# A nanobody against a Flavobacterium HPt domain-containing protein

Target, an HPt domain-containing protein from Flavobacterium: MEKPNIEYINKLSRNEEVIKQKFIAVLKFELPIEVDAYYVSLHLKKWPQTMECIHKLKHKIAILGLENSYHLADEYEKSDPGSRKDLQLAFEKTLTLMLHFVNGI

Starting nanobody (both chains are numbered sequentially): QVQLVESGGGLVQAGGSLRLSCAASGIIFSFTHMAWYRQDPGKQRALVARIYIGGTTIYDDSVKGRFTISRDNAKNTVHLQMNSLKPEDTAVYYCNARDGLRNRDYWGQGTQVTVSS

Modelled complex:
Amino acid sequence: MEKPNIEYINKLSRNEEVIKQKFIAVLKFELPIEVDAYYVSLHLKKWPQTMECIHKLKHKIAILGLENSYHLADEYEKSDPGSRKDLQLAFEKTLTLMLHFVNGI
Amino acid sequence: QVQLVESGGGLVQAGGSLRLSCAASGIIFSFTHMAWYRQDPGKQRALVARIYIGGTTIYDDSVKGRFTISRDNAKNTVHLQMNSLKPEDTAVYYCNARDGLRNRDYWGQGTQVTVSS
């Protein structure tokens, strides 16, 4: 089972603690904001704006090493309106998982 | 088990204020979207205000500028400050929690707000 992790952040920071903490601080600040923007745009039924939010969140999914979730998010971003529901539910579970993980590091 | 307990309703004259509170237990509050809904007799519940996980708020147009939703994650509470109340604000108000982990909505039992002219 795929789990979020900071292995990519460790690699990018070359395990330098100051740089690592800067990446983590940015994640802690940005992720809740980007998640809120997604839900607001979705509830307002503004799909182009929702697509932009999904695209931004894919970057954070990748940073947290969630490779399978990244591909699912890409499929969701490109989805047809009539078949979007299961992708949406899976994507939103990923967001909750990411929020939980980022809060605990 | 999840519990949402509303308080702060009552009778108030037009132009007055009330502060509704909702205490939540049995959920991970900081990962839950919270909202206040209202229900008029014979109608479906309608959204009044919502506050998202990250603190973003949205309001029904009829209450913008008069009502303020806020949350306190340390105390697991959500509040609705209701100012400049009008007789048409009279309704039963319900606390709602949307749990992203379980994809489920939870509801309180409701609190009556009555605004007299």

All structures and binding effects described here were computed, and would need confirmation by experiment.

## CDR2 and CDR3 against the target's helices

The first candidate carried Thr56Asn in the nanobody's CDR2. Thr56 lay against target Asp36 and Val40, hydrogen-bonding to Asp36 through both backbone and side chain. Predicted affinity was lower, and the starting design remained the parent. Asparagine kept the packing and the backbone bond but lost the side-chain bond, suggesting that threonine's hydroxyl was better placed for the carboxylate.

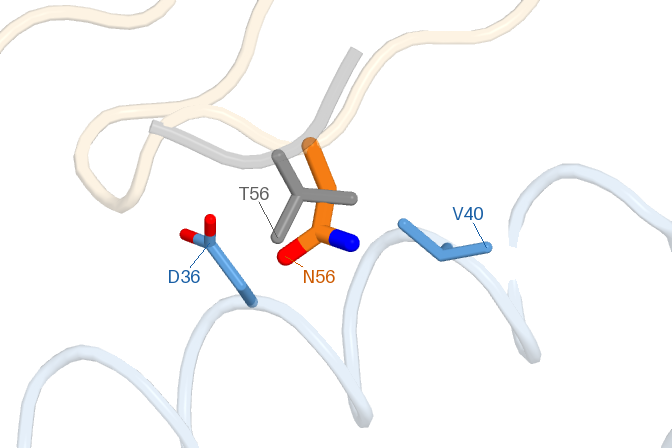
Thr56Asn beside target Asp36 and Val40, with the old side chain gray, the new one orange and target residues blue. Throughout, dashed lines are the polar contacts of just the one model drawn; the text follows the consensus of the predictions, so the two can differ.

In CDR3, Leu101Tyr replaced a leucine that rested on target Thr96. This candidate was predicted to bind far better and became the parent. Tyrosine spanned target Lys93, Thr96 and Leu97 and made a backbone hydrogen bond to Thr96, while nanobody Asn103 gained contact with target Leu89. The broad ring probably covered nonpolar surface beyond leucine's reach.

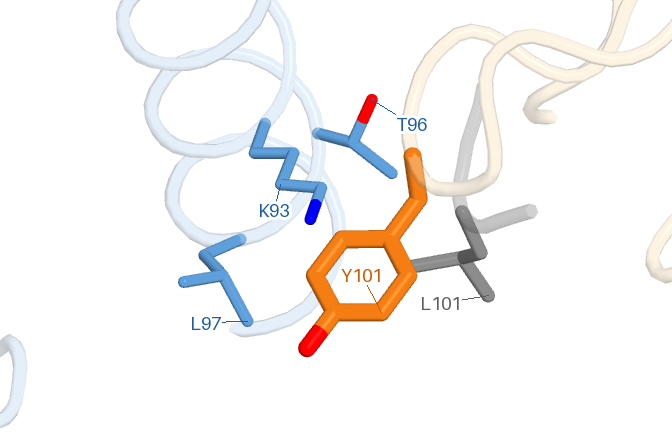
Leu101Tyr with target Lys93, Thr96 and Leu97.

Tyr52Phe removed the hydroxyl from a CDR2 residue that touched target Asp36, Tyr39, Val40 and His43 and hydrogen-bonded to His43. Predicted affinity was essentially unchanged, and the parent was kept. The ring retained its other partners, while His43 lost contact with it and with nanobody Arg50 but met nanobody Ile58. The hydrogen bond appeared dispensable.

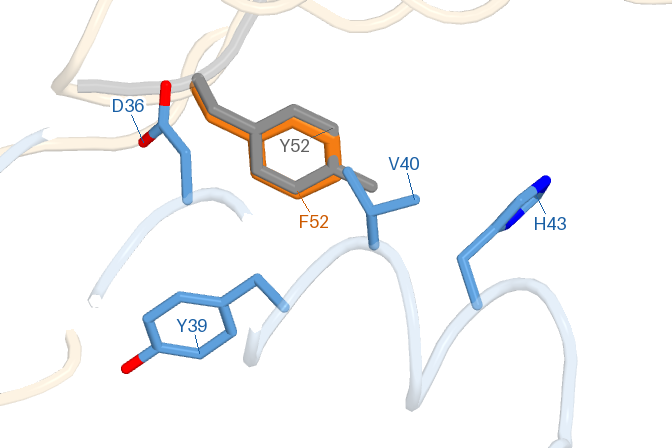
Tyr52Phe with target Asp36, Tyr39, Val40 and His43.

Tyr101Thr put a short side chain in place of the ring lying across target Lys93, Thr96 and Leu97. It was predicted to impair binding and was set aside. Threonine only grazed Lys93 and Thr96 and lacked the backbone hydrogen bond, so it was probably too small for this surface.

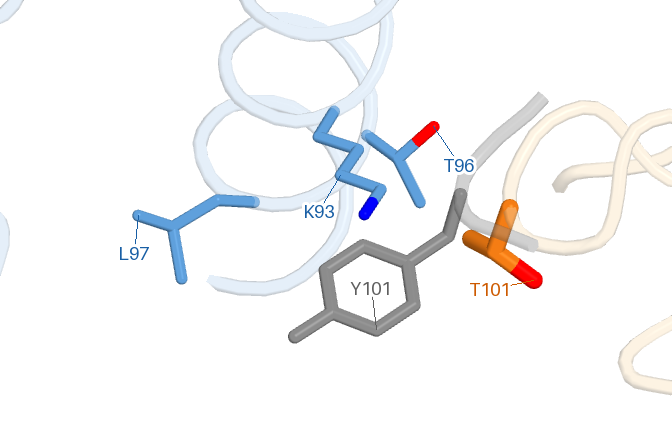
Tyr101Thr with target Lys93, Thr96 and Leu97.

## Around target Tyr39 and Leu99

Phe31Leu/His33Asn/Ile53Thr altered CDR1 and CDR2 together. In the parent, Phe31 contacted target Leu99, His100 and Asn103, His33 leaned on target Tyr39, and Ile53 touched target Leu99 while its backbone bonded to Asp36. The candidate was predicted to bind far worse and was dropped. It could not be placed reliably on the target. Shrinking several contacting side chains at once may have removed too much support, but no single replacement could be blamed.

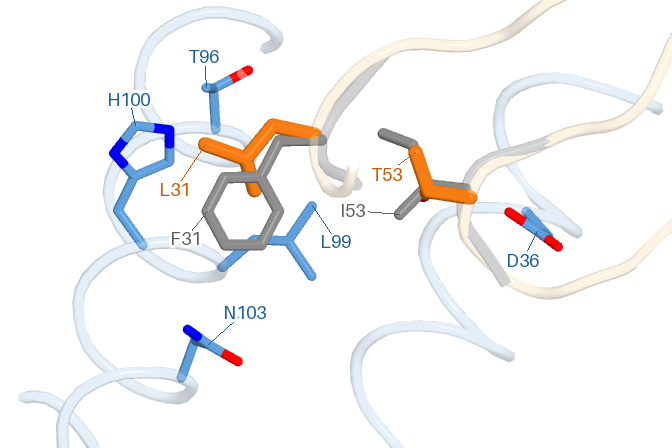
Phe31Leu and Ile53Thr, laid onto the parent's pose, with target Asp36, Thr96, Leu99, His100 and Asn103.

Gly100Tyr added a ring where CDR3 had only brushed target Tyr39, Glu92, Lys93 and Thr96. Predicted affinity was lower, so the parent stood. The new tyrosine met target Tyr39, but nanobody Tyr101 lost target Lys93 and Leu97, and nanobody Phe31 lost target Asn103. The bulk seemed to push its neighbors out of place.

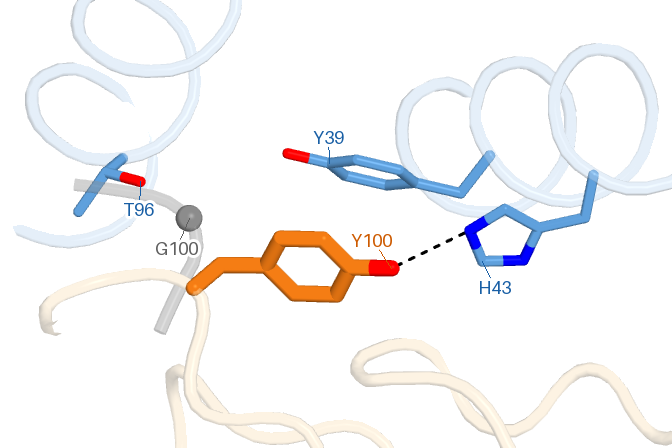
Gly100Tyr with target Tyr39, His43 and Thr96.

Gly100Ala added just a methyl group to the same lightly contacting glycine. The replacement was predicted to improve binding and was carried forward. Alanine made the same faint contacts, which therefore did not explain the gain. It may have stiffened the loop without the crowding attributed to tyrosine.

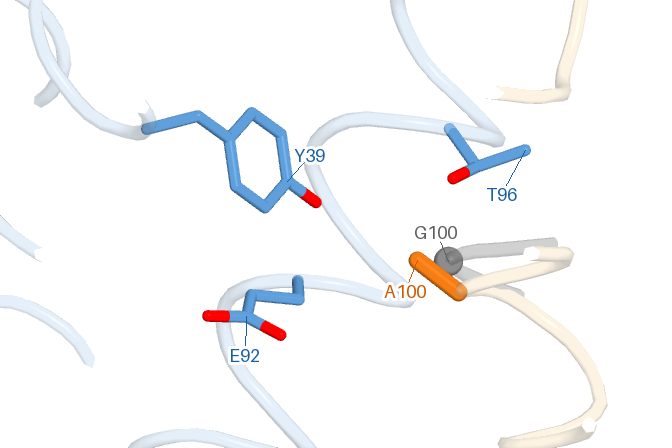
Gly100Ala with target Tyr39, Glu92 and Thr96.

## The aromatic positions of the three loops

Tyr52Asn exchanged the ring that contacted target Asp36, Tyr39, Val40 and His43 for a small amide. Predicted affinity was far lower, and the candidate was discarded. No dependable binding arrangement emerged. Since phenylalanine had been tolerated, the ring's broad packing was probably what this position needed.

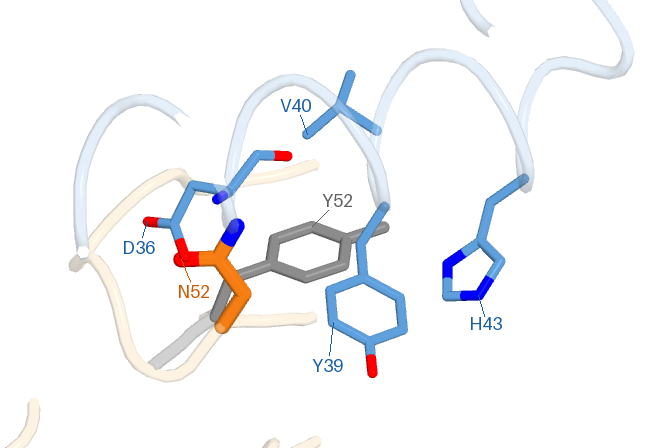
Tyr52Asn, laid onto the parent's pose, with target Asp36, Tyr39, Val40 and His43.

Tyr101Leu restored the original residue where tyrosine covered target Lys93, Thr96 and Leu97. The candidate was predicted to bind far worse than the parent and was not kept. Leucine reached only Thr96, and nanobody Asn103 lost target Leu89. This mirrored the earlier gain and suggested that hydrophobicity alone was insufficient.

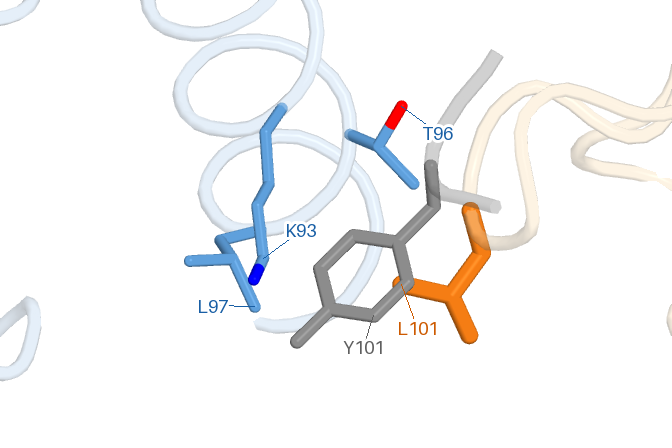
Tyr101Leu with target Lys93, Thr96 and Leu97.

Phe31Leu, now on its own, replaced a ring that touched target Leu99 and His100 in the current parent. It was predicted to improve binding, giving a new parent. Leucine kept those contacts and added target Thr96, perhaps because a branched chain fitted the helix more closely than a flat ring. The earlier triple replacement had therefore probably suffered from its other changes or from their combination.

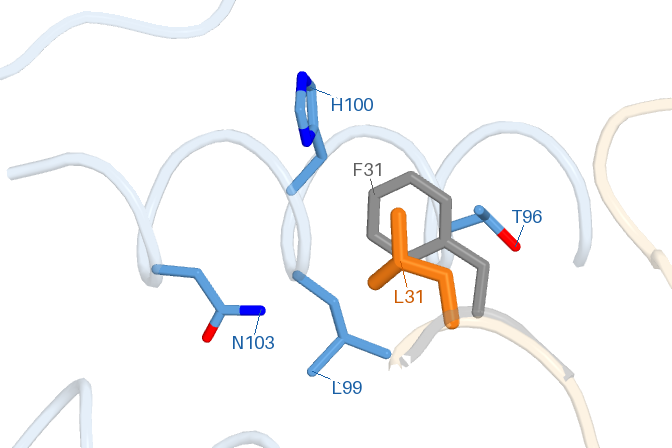
Phe31Leu with target Thr96, Leu99, His100 and Asn103.

## Around target Glu92 and Thr96

Ile53Val/Ala100Lys/Asn103Asp shortened one nanobody side chain and introduced opposite charges at two others. Ile53 had touched target Leu99 and bonded through its backbone to Asp36, Ala100 had skimmed target Tyr39, Glu92, Lys93 and Thr96, and Asn103 had rested on target Leu89. The combination was predicted to bind worse and was rejected. Lysine lay against Tyr39 and formed a salt bridge with Glu92, but valine and aspartate made only slight contact. Nanobody Leu31 also lost Thr96, and target His43 lost its bond to Tyr52 and its contact with Arg50 while meeting Ile58. The salt bridge apparently did not offset the losses, though individual effects could not be separated.

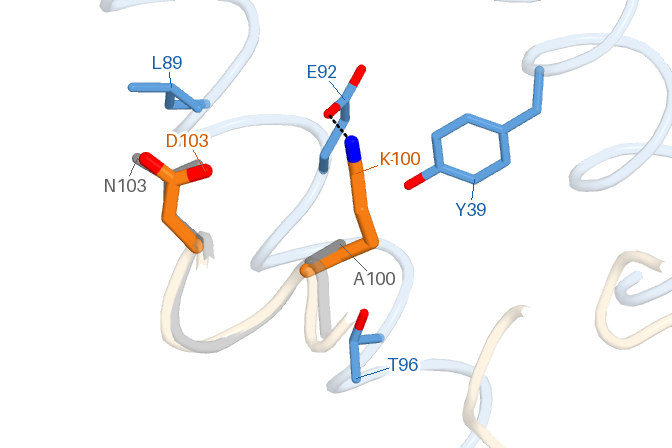
Ala100Lys and Asn103Asp with target Tyr39, Leu89, Glu92 and Thr96.

Leu31Val shortened the side chain lying against target Thr96, Leu99 and His100. The candidate was predicted to bind about as well, and leucine stayed. Valine held the same partners; nanobody Ser30 gained a hydrogen bond to target Asn103, while nanobody Ile58 lost target Val40. Either branched aliphatic residue seemed to suit the site.

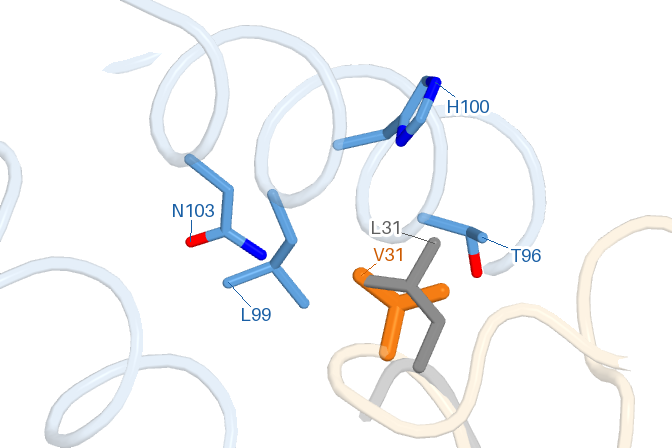
Leu31Val with target Thr96, Leu99, His100 and Asn103.

Tyr101His substituted a different ring for the tyrosine, which in this parent contacted target Lys93 and Thr96. Predicted affinity was lower, and tyrosine was retained. Histidine scarcely reached either residue, so a smaller, more polar ring apparently could not provide the same coverage.

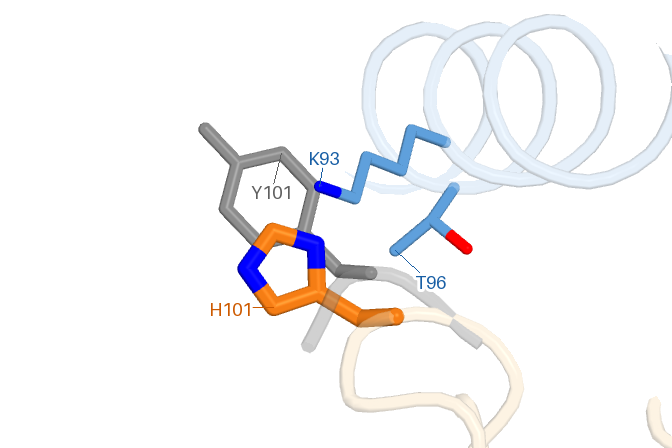
Tyr101His with target Lys93 and Thr96.

## The CDR1 edge and the CDR2 turn

Ser30Thr added a methyl group to a CDR1 serine that only grazed target Asn103. It was predicted to have little effect on binding, and the parent remained. Threonine's contact was equally faint, probably because it extended no farther.

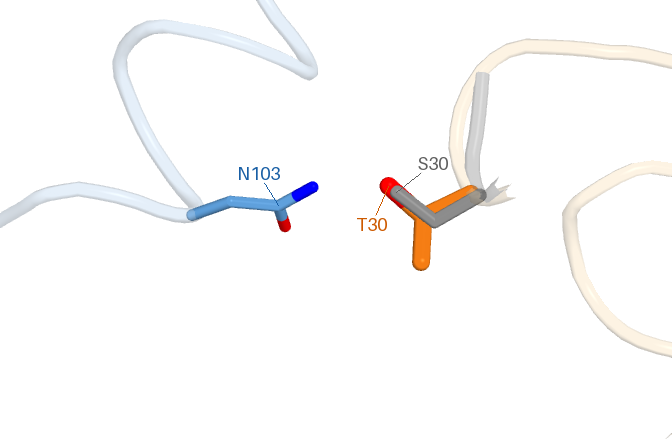
Ser30Thr with target Asn103.

Gly54Asn gave a side chain to a CDR2 glycine whose backbone hydrogen-bonded to target Asp36. This candidate was predicted to bind far worse and was abandoned. The nanobody adopted a different pose, in which asparagine had no stable target contact. The turn around Asp36 may have required glycine's small size or unusual backbone freedom.

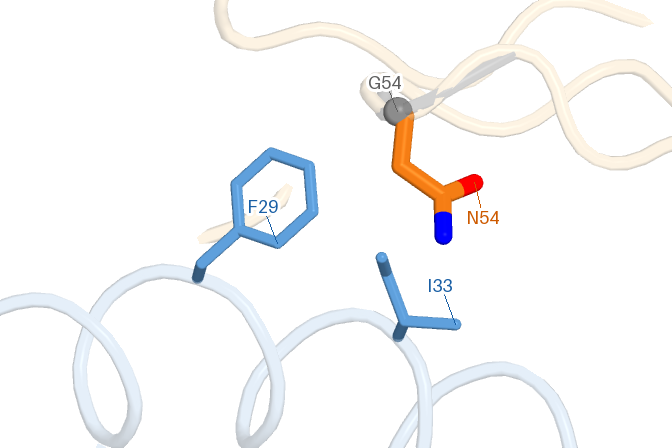
Gly54Asn, with the parent laid onto the new pose, near target Phe29 and Ile33.

Ser30Tyr/Ile53Ser/Ile58Val enlarged one side chain and reduced two. Ser30 had brushed target Asn103, Ile53 had touched target Leu99 and bonded through its backbone to Asp36, and Ile58 had lain against target Val40. Predicted affinity was higher, and all three replacements were adopted. Tyr30 rested on target Asn103 and hydrogen-bonded to it and to His100. Ser53 kept only slight contacts, Val58 met target His43 as nanobody Arg50 and Tyr52 lost it, and nanobody Ala100 settled against target Glu92. Tyrosine's longer reach was a plausible source of the gain, but no candidate isolated it.

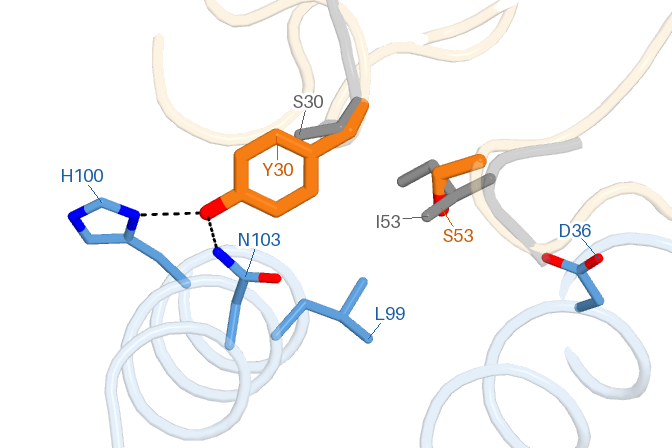
Ser30Tyr and Ile53Ser with target Asp36, Leu99, His100 and Asn103.

## The interface as a whole

The best design carried Ser30Tyr/Phe31Leu/Ile53Ser/Ile58Val/Gly100Ala/Leu101Tyr. It was predicted to bind far better than the starting nanobody, with a confidently modelled interface.

Its sequence: QVQLVESGGGLVQAGGSLRLSCAASGIIFYLTHMAWYRQDPGKQRALVARIYSGGTTVYDDSVKGRFTISRDNAKNTVHLQMNSLKPEDTAVYYCNARDAYRNRDYWGQGTQVTVSS

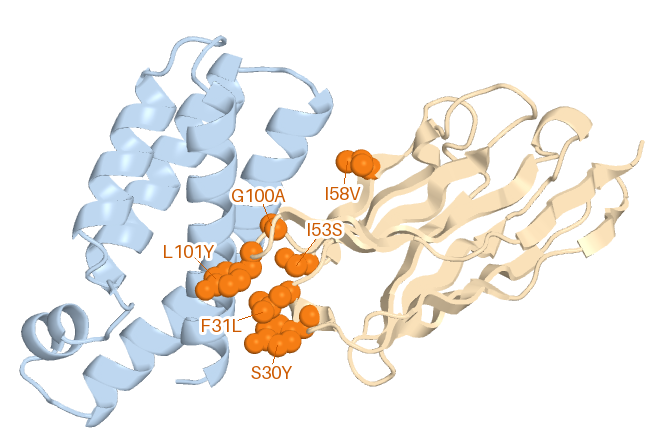
The final complex, with the target pale blue, the nanobody pale orange and side chains that differ from the start shown as orange spheres.

The predictions favored a CDR2 turn that surrounded target Asp36 with hydrogen bonds from the backbones of Gly54, Gly55 and Thr56 and from the Thr56 hydroxyl. They also favored large rings on the nanobody: tyrosine or phenylalanine at position 52 against target Tyr39 and Val40, and tyrosine at 101 across target Lys93, Thr96 and Leu97. Nanobody position 31 suited leucine or valine against target Thr96, Leu99 and His100, and position 100 suited alanine. Tyr30, reaching target His100 and Asn103, was favored only as part of a combination with Ser53 and Val58.

The predictions argued against asparagine at nanobody positions 52, 54 and 56, against smaller residues at 101, and against a bulky ring at 100. An added contact, even a salt bridge, did not raise predicted affinity when neighboring packing was lost with it.